Variants of an antibody Fv against ribosomal protein mL53

The starting design is an antibody Fv that sits along the C-terminal helix of large ribosomal subunit protein mL53 from Schizosaccharomyces pombe and reaches a neighbouring strand. All structures and binding effects here are computed, and none has been measured.

Target sequence: MIFGYINKLSILNVNPFSKASQSAKLLLAVASKETSNSLYGLNLITSLASKDTNSKPSVEVVYKDGKKLTVDPTKMNIGRLTELIDDYSKTLKFKEMMQK

Starting design: VH: EVQLLESGGGLVQPGGSLRLSCAASGFTFSNYAMSWVRQAPGKGLEWVSSISRSGSKTYYADSVKGRFTISRDNSKNTLYLQMNSLRAEDTAVYYCARFDIDLERTSLDEPVWGQGTTVTVSS VL: QAVLTQPASLSASPGASASLTCTLRSGVFVLLYPIYWYQQKPGSPPQYLLRYDSDSDKQQGSGVPSRFSGSKDASANAGILLISGLQSEDEADYYCMIAYRPRLVFGGGTKLTVL

Structure prediction before any mutation:
Amino acid sequence: MIFGYINKLSILNVNPFSKASQSAKLLLAVASKETSNSLYGLNLITSLASKDTNSKPSVEVVYKDGKKLTVDPTKMNIGRLTELIDDYSKTLKFKEMMQK
Amino acid sequence: EVQLLESGGGLVQPGGSLRLSCAASGFTFSNYAMSWVRQAPGKGLEWVSSISRSGSKTYYADSVKGRFTISRDNSKNTLYLQMNSLRAEDTAVYYCARFDIDLERTSLDEPVWGQGTTVTVSS
Amino acid sequence: QAVLTQPASLSASPGASASLTCTLRSGVFVLLYPIYWYQQKPGSPPQYLLRYDSDSDKQQGSGVPSRFSGSKDASANAGILLISGLQSEDEADYYCMIAYRPRLVFGGGTKLTVL
């Protein structure tokens, strides 16, 4: 997963006991590992669902260029979620290369 | 006033070569990536090639890869397209273009197109 | 399997609105890509109209009337060019474009006829 073009990653209202939050939990695990060992300057924001089940999980990304992306992690598996988030990072990498 | 002016088009036989030039003015040419886009008669727009600010990175459409070479001379504010092994399907109007591919979206200049130069590949 | 798909033609009456769609293929997510729109009249080069990524990140081309606007339909995976108050001079070919690394990709174009 590419974090070098992401300024902020928000993984919100995660229910640790729900299968519907599986992709969000996996993304949180991957992102937490990177922030502990990385110089990318990633701002990782997380929250847990309230004990009421009305909270909707969300994943929010702010990229290096200020682009914002909000997705419902319950609608896709971790592979799709990763592909979606990385796709714009690859576009920013391409734009950076065109600046050289 | 930002301007792009293509030249070097003409009639050429299949297998021939042609070099297109694009003279840029009204902006700092060396700060921008540049592209070539073509349009066959009665057809849509087709991206051909792009080049980075310094010329260190070049990219080509599969249809022209190995036959066309994009280059630039920043001291002359000029973009080039060397076209070799020309085919009838390369017949088109060729446009020089400056597209918005900068990282900082809030300070972007708008895309600019040249007037085009016509290349005809015919026996 | 074109990356961008546009209807070949569209007709609308003067004073009405036209909605031109630019649909991205499966696997290319419209919310990730700024959509660039160009107008081309016969015998002329393409001209930049606007770029739309979101309501907070869009650009109107210089001299382009405000009756031209962009939007996205996420459920249809499409960019949309809306032309309101149609005038006879709006009859032209319209192209969408995205930067789809390492390429720039154009739609096939829509011929707008104002009847």
């Amino acid at each position: 997963m590419i974090f070098g073009y992401i300024n902020k990653l928000s993984i919100l209202n995660v229910n640790p006991f729900s299968k519907a939050s599986q992709s969000a939990k996996l993304l949180l695990a991957v992102a937490s590992k990177e922030t502990s060992n990385s110089l990318y300057g990633l701002n990782l924001i997380t929250s847990l669902a309230s004990k009421d089940t009305n909270s909707k999980p969300s994943v929010e990304v702010v990229y290096k260029d200020g682009k914002k992306l909000t997705v419902d992690p319950t609608k896709m598996n971790i592979g799709r979620l990763t592909e979606l988030i990385d796709d714009y990072s690859k576009t920013l990498k391409f734009k950076e290369m065109m600046q050289k | 006033e930002v301007q792009l002016l293509e030249s070097g088009g003409g009639l050429v036989q299949p297998g021939g070569s042609l070099r297109l030039s694009c003279a840029a003015s009204g902006f700092t040419f060396s700060n921008y990536a540049m592209s070539w886009v073509r349009q066959a008669p009665g057809k849509g727009l087709e991206w051909v090639s792009s080049i980075s600010r310094s010329g260190s990175k070049t990219y080509y459409a599969d249809s022209v890869k190995g036959r066309f070479t994009i280059s630039r001379d920043n001291s002359k504010n000029t973009l080039y397209l060397q076209m070799n092994s020309l085919r009838a399907e390369d017949t088109a109007v060729y446009y020089c273009a400056r597209f918005d591919i900068d990282l900082e979206r809030t300070s972007l200049d708008e895309p600019v197109w040249g007037q085009g130069t016509t290349v005809t590949v015919s026996s | 399997q074109a990356v961008l798909t546009q209807p070949a033609s569209l007709s609308a009456s003067p004073g009405a609105s036209a909605s031109l769609t630019c649909t991205l293929r499966s696997g290319v997510f419209v919310l990730l890509y700024p959509i660039y729109w160009y107008q081309q009249k016969p015998g002329s080069p393409p001209q930049y109209l606007l770029r739309y990524d979101s309501d907070s990140d869009k650009q109107q081309g210089s001299g382009v009337p405000s009756r031209f606007s962009g939007s996205k339909d996420a459920s249809a995976n499409a960019g949309i060019l809306l032309i309101s108050g149609l005038q006879s001079e709006d009859e032209a070919d319209y192209y969408c474009m995205i930067a789809y690394r390492p390429r720039l990709v154009f739609g096939g174009g829509t011929k707008l006829t104002v009847l």

Binder residues carry H: or L: for the heavy or light chain, and target residues have no prefix. Numbering is sequential along each chain and follows no antibody scheme.

The heavy chain holds the end of the helix. H:Ser52, H:Arg53 and H:Ser54 hydrogen bond to the backbone of the terminal Lys100, while H:Ala33, H:Tyr59 and H:Ile101 gather around Met98. The light chain lies further back along the helix, covering Leu84 and pairing L:Arg101 with Asp87, while L:Asp53 forms a salt bridge to Lys67 on the strand. This design is the initial running best.

Trial 1 combines H:Leu103 to Arg with L:Leu32 to Arg. The heavy-chain leucine rests against Leu92, Lys95 and Glu96, and the light-chain one against Leu69, Leu84 and Asp87. Predicted target engagement is greatly reduced. No reliable pose emerges. Placing charges against partly nonpolar surfaces near lysines is probably costly, though neither swap can be blamed alone.

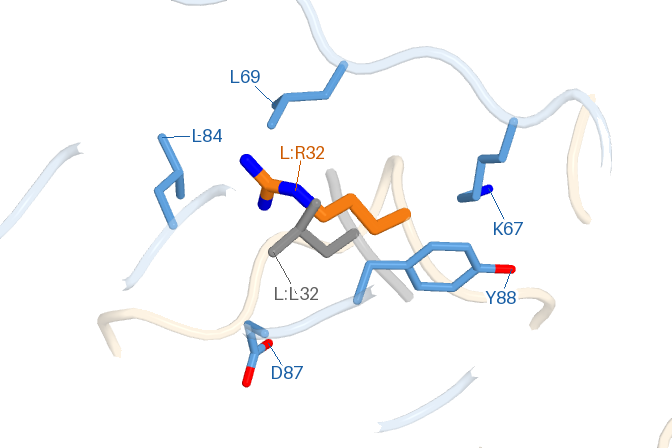
L:Leu32 to Arg beside Leu69, Leu84 and Asp87, with the old side chain gray, the new one orange and target residues blue. Here and below, any dashes link polar atoms that lie close in one sampled model; the discussion ignores those that don't recur across predictions.

Trial 2 swaps H:Ser56 to Asp, where the serine only grazes Lys100. Predicted affinity is sharply down. The complex cannot be placed with confidence, and so slight an original contact does not explain the loss.

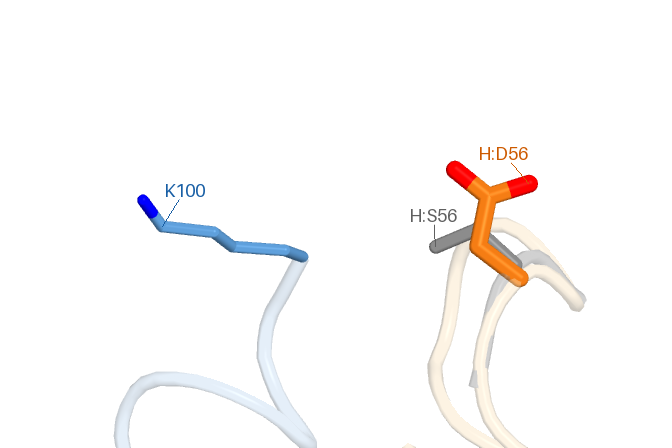
H:Ser56 to Asp beside Lys100.

Trial 3 pairs H:Asp102 to Asn with L:Leu32 to Ile. The aspartate hydrogen bonds to Gln99, and the leucine contacts Leu69, Leu84 and Asp87. The computed verdict is an improved binder, and both swaps are carried forward. The asparagine merely brushes Lys95 and Gln99, the isoleucine adds Tyr88 to the leucine's contacts, and H:Ser56 gains a hydrogen bond to the Lys100 backbone. Either charge removal or altered packing could contribute, and this trial does not separate them.

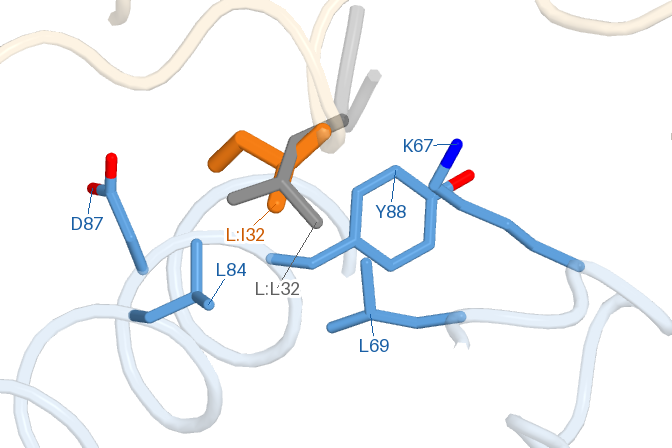
L:Leu32 to Ile among Leu69, Leu84, Asp87 and Tyr88.

Trial 4 applies H:Ser56 to Asp in the new running best, where the serine bonds to the Lys100 backbone. Modelled engagement is comparable, and the serine stays. The aspartate makes only marginal contact with Lys100. The contrast with trial 2 suggests that its effect depends on the surrounding design.

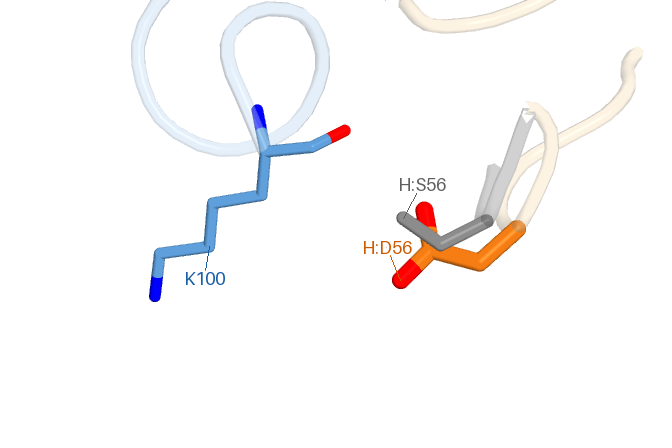
H:Ser56 to Asp near Lys100.

Trial 5 swaps H:Ser56 to Arg, replacing the same partner of the Lys100 backbone. Predicted affinity is flat. The arginine scarcely reaches Lys100. With either charge tolerated in this background, the serine's hydrogen bond appears dispensable.

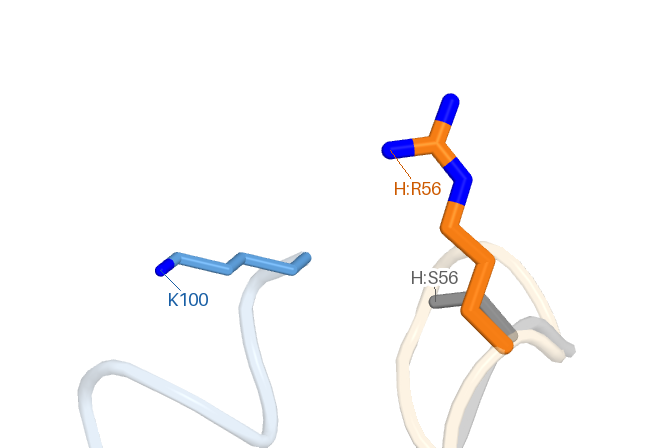
H:Ser56 to Arg near Lys100.

Trial 6 swaps L:Tyr33 to Gly, where the tyrosine hydrogen bonds to Asp87. The prediction is an impaired binder. Glycine loses that bond and makes only a glancing contact with Lys67. Removing the ring probably leaves a gap and may also loosen CDR-L1.

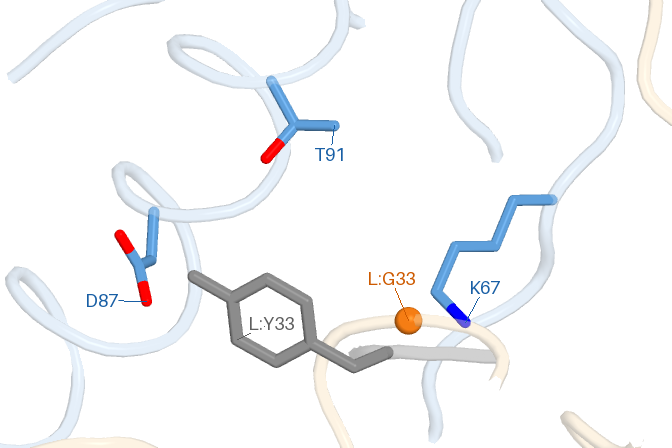
L:Tyr33 to Gly with Lys67, Asp87 and Thr91.

Trial 7 combines H:Leu103 to Asp with L:Phe29 to Ser. The leucine lies against Leu92, Lys95 and Gln99, and the phenylalanine against Arg80, Glu83 and Leu84. Computed engagement is comparable to the running best, and neither swap is kept. The smaller polar residues just skim Gln99 and Leu84, respectively. The lost packing may matter little, or new contacts from H:Asn102 to Met98 and Gln99 may offset it.

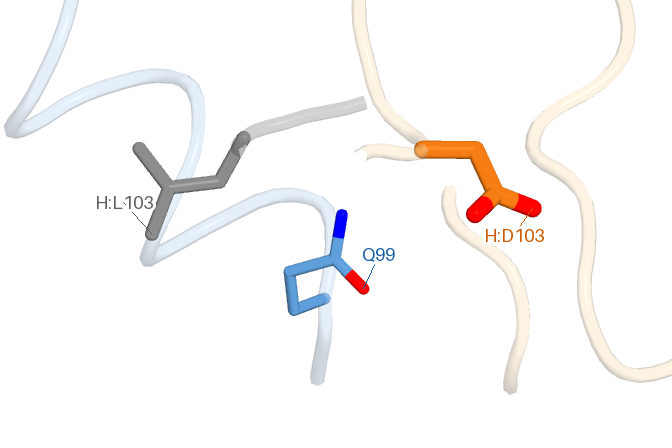
H:Leu103 to Asp near Gln99, with the old binder overlaid on the new pose.

Trial 8 swaps H:Leu103 to Pro, again replacing the residue against Leu92, Lys95 and Gln99. Predicted affinity is up, and the proline joins the running best. It contacts Lys95, Glu96 and Gln99, while H:Ile101 gains packing against Lys95 and a backbone hydrogen bond to Gln99. Proline restricts the backbone and may favor a CDR-H3 shape that fits the helix, although other residues could reach as good a fit differently.

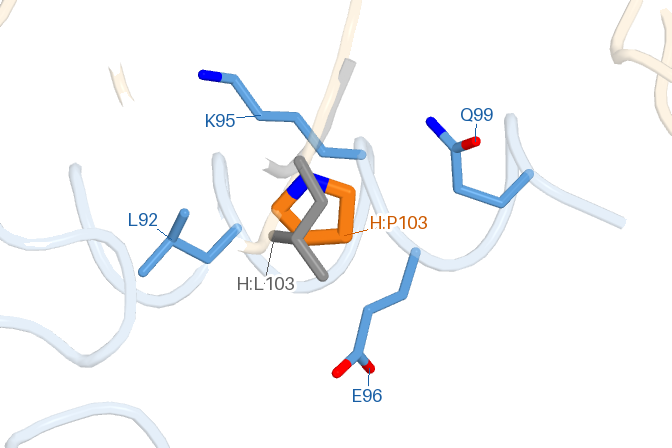
H:Leu103 to Pro beside Leu92, Lys95, Glu96 and Gln99.

Trial 9 swaps H:Ile101 to Leu. The isoleucine touches Lys95 and Met98 and bonds through its backbone to Gln99. The modelled verdict is an impaired binder. Leucine makes only faint contact with Phe94, Lys95 and Gln99. Since the two residues are equal in size, the position of the branch probably matters in this pose.

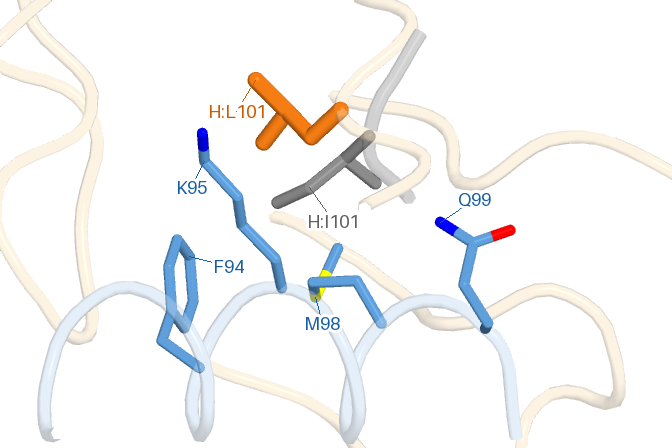
H:Ile101 to Leu among Phe94, Lys95, Met98 and Gln99.

Trial 10 swaps H:Pro103 to Glu, where the proline meets Lys95, Glu96 and Gln99. Predicted engagement is about unchanged, and the proline stays. Glutamate hardly contacts Lys95 or Gln99, but H:Asn102 picks up Met98 and a backbone hydrogen bond to Gln99. As with aspartate in trial 7, the neighbouring residue may compensate.

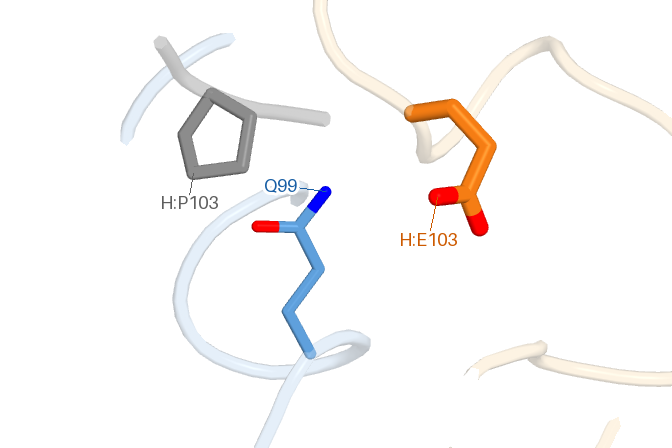
H:Pro103 to Glu near Gln99, with the old binder overlaid on the new pose.

Trial 11 swaps L:Pro102 to Val, where the proline rests on Phe94. Predicted affinity is probably down. Valine only grazes Lys90 and Phe94, so the proline ring may be better at holding CDR-L3 against this aromatic side chain.

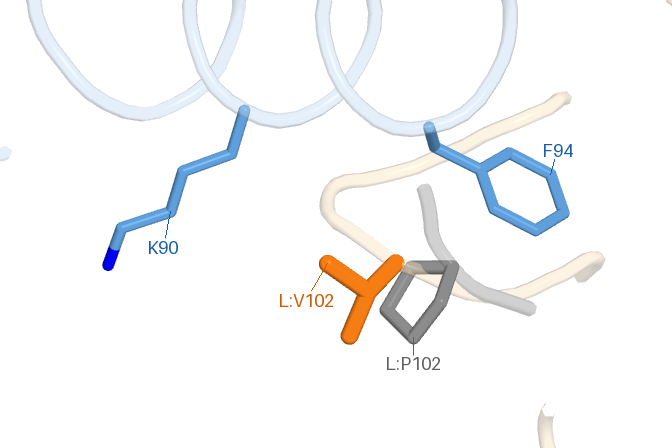
L:Pro102 to Val near Lys90 and Phe94, with the old binder overlaid on the new pose.

Trial 12 pairs H:Arg53 to Gln with H:Tyr59 to Trp. The arginine contacts and hydrogen bonds to Gln99 and shares a backbone bond with Met98, while the tyrosine covers Phe94 and Met98. The computed verdict is an equivalent binder, and neither swap is kept. Glutamine makes backbone bonds to Met98 and Lys100, and tryptophan extends the tyrosine's coverage to Met97. The pair probably preserves what these sites supply, a bonding backbone and an aromatic face.

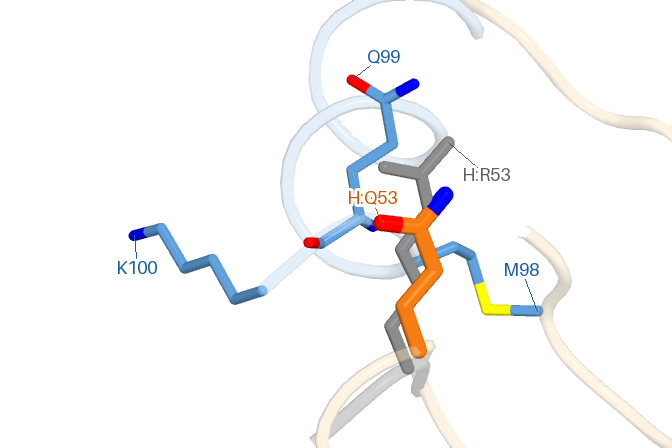
H:Arg53 to Gln beside Met98, Gln99 and Lys100.

Trial 13 swaps H:Ala33 to Tyr, where the alanine now only brushes Met98. Modelled engagement is reduced. The tyrosine does pack against Met98, but the hydrogen bonds from H:Ile101 to Gln99 and from H:Ser56 to Lys100 disappear. The larger ring may crowd the loops around the helix end.

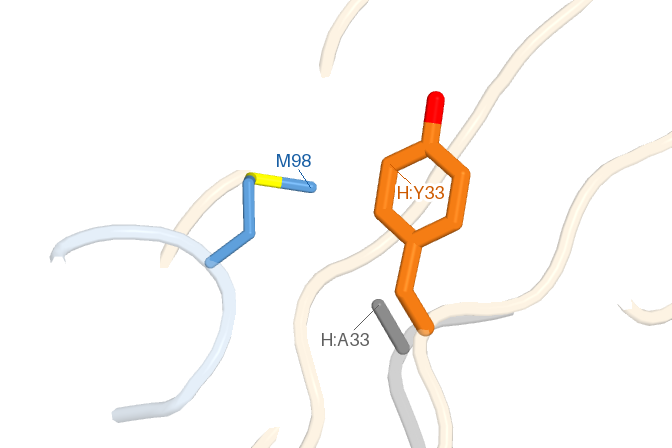
H:Ala33 to Tyr beside Met98.

Trial 14 swaps L:Ile32 to Leu, the starting residue. The isoleucine contacts Leu69, Leu84, Asp87 and Tyr88. Predicted affinity is up, and the leucine is carried forward. It lies against Tyr88 and hydrogen bonds through its backbone to Lys67 and Tyr88. L:Phe29 gains Leu69, and L:Tyr33 trades its Asp87 bond for packing against Tyr88 and Thr91. Leucine branches further from the backbone, which may let CDR-L1 settle differently. This suggests that the gain in trial 3 comes from H:Asn102, although that swap is not tested alone.

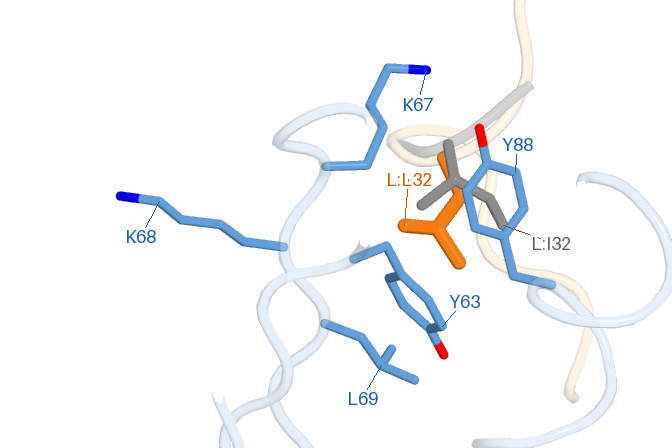
L:Ile32 to Leu near Lys67, Leu69 and Tyr88, with the old binder overlaid on the new pose.

Trial 15 applies H:Ile101 to Leu in this background, where the isoleucine touches Phe94 and Lys95 and keeps its backbone bond to Gln99. The prediction is an equivalent binder, and the isoleucine stays. Leucine's contacts are as faint as in trial 9. The rearranged light-chain contacts may make the interface less dependent on this position.

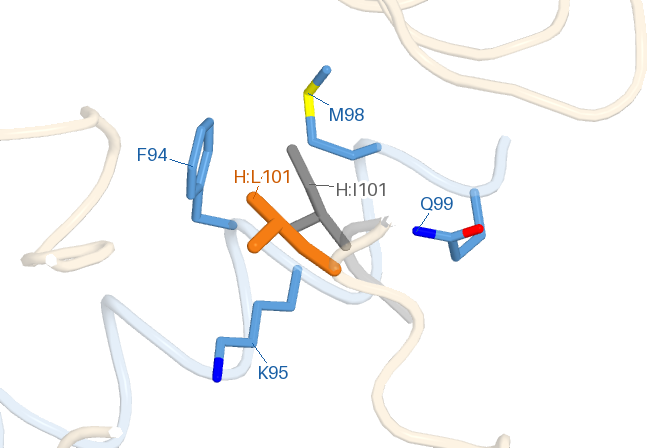
H:Ile101 to Leu with Phe94, Lys95, Met98 and Gln99.

Trial 16 combines H:Pro103 to Val with L:Leu32 to Ile. The proline meets Lys95 and Gln99, while the leucine rests on Tyr88 and makes backbone bonds to it and Lys67. Computed engagement is reduced. Valine contacts Lys95, Glu96 and Gln99 and forms backbone bonds to Asp65 and Gln99. Isoleucine covers Leu69, Leu84 and Tyr88 but lacks the leucine's hydrogen bonds. That loss is a plausible cause given trial 14, though the valine's share is unknown.

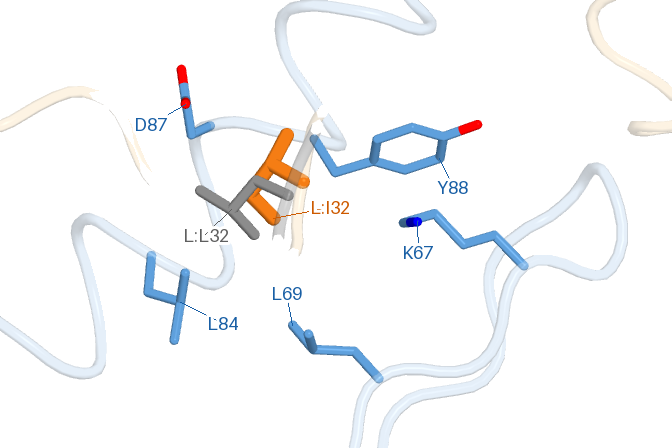
L:Leu32 to Ile near Lys67, Leu69, Leu84 and Tyr88, with the old binder overlaid on the new pose.

Trial 17 swaps L:Tyr33 to Met, where the ring spans Tyr88 and Thr91. Predicted affinity is slightly down. Methionine keeps Tyr88 but loses Thr91. A flexible nonpolar chain seems to replace part of the ring's bulk, which glycine in trial 6 cannot do.

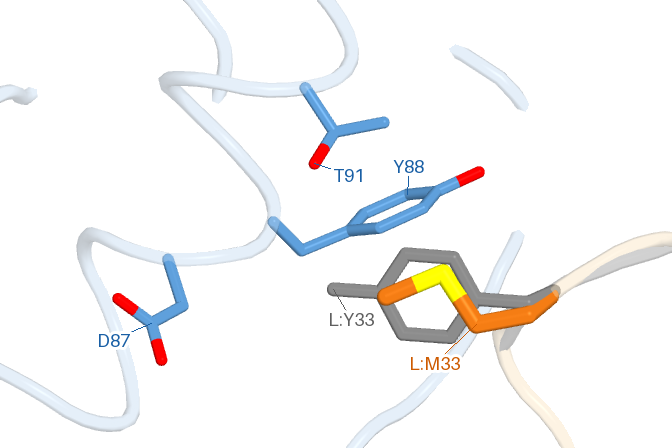
L:Tyr33 to Met beside Asp87, Tyr88 and Thr91.

Trial 18 pairs H:Ile101 to Gln with L:Arg101 to Thr. The isoleucine contacts Phe94, Lys95 and Gln99. The arginine forms a salt bridge with Asp87, lies against the like-charged Lys90 and bonds through its backbone to Thr91. The modelled verdict is an equivalent binder, and neither swap is kept. Glutamine just skims Lys95 and Gln99, while threonine retains the Lys90 contact and the Thr91 bond. Relief of repulsion from Lys90 may balance the lost salt bridge.

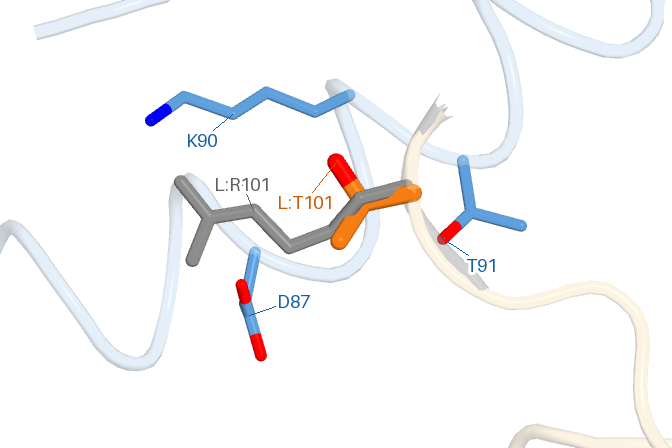
L:Arg101 to Thr beside Asp87, Lys90 and Thr91.

Trial 19 swaps L:Pro34 to Gln, where the proline scarcely reaches Lys67 and Lys95. Predicted engagement is comparable to the running best, which stands. Glutamine only grazes Lys67, so the position probably contributes little directly.

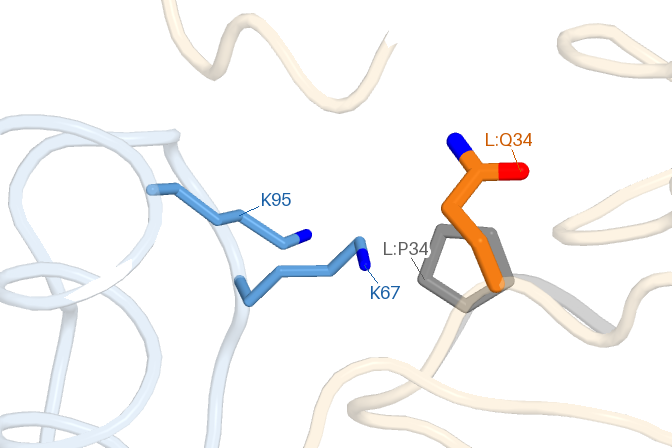
L:Pro34 to Gln near Lys67 and Lys95.

The best design overall is the one from trial 14. It differs from the start by H:Asp102 to Asn and H:Leu103 to Pro, has a confidently modelled interface, and is predicted to be a far better binder.

Final design: VH: EVQLLESGGGLVQPGGSLRLSCAASGFTFSNYAMSWVRQAPGKGLEWVSSISRSGSKTYYADSVKGRFTISRDNSKNTLYLQMNSLRAEDTAVYYCARFDINPERTSLDEPVWGQGTTVTVSS VL: QAVLTQPASLSASPGASASLTCTLRSGVFVLLYPIYWYQQKPGSPPQYLLRYDSDSDKQQGSGVPSRFSGSKDASANAGILLISGLQSEDEADYYCMIAYRPRLVFGGGTKLTVL

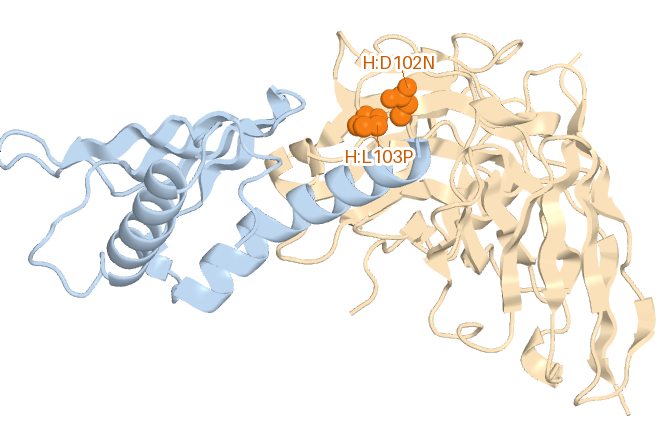
The final complex, with the target pale blue, the binder pale orange and the side chains that differ from the start as orange spheres.

The predictions favor a binder that holds both the end of the helix and the surface around Lys67 and Tyr88. At the helix end, H:Ser52 to H:Ser54 supply hydrogen bonds to the target backbone, an aromatic residue at H:59 covers Phe94 and Met98, and a small residue at H:33 leaves room for Met98. In CDR-H3, the favored combination is isoleucine at H:101, neutral asparagine at H:102 and proline at H:103, although glutamate does about as well as proline. In the light chain, leucine is preferred to isoleucine at L:32, tyrosine to methionine or glycine at L:33, and probably proline to valine at L:102.

The predictions argue against arginines placed together at H:103 and L:32, a bulky ring at H:33, and removal of the side chain at L:33. Aspartate at H:56 and leucine at H:101 are also best avoided, since each is harmful in one modelled background and merely neutral in another.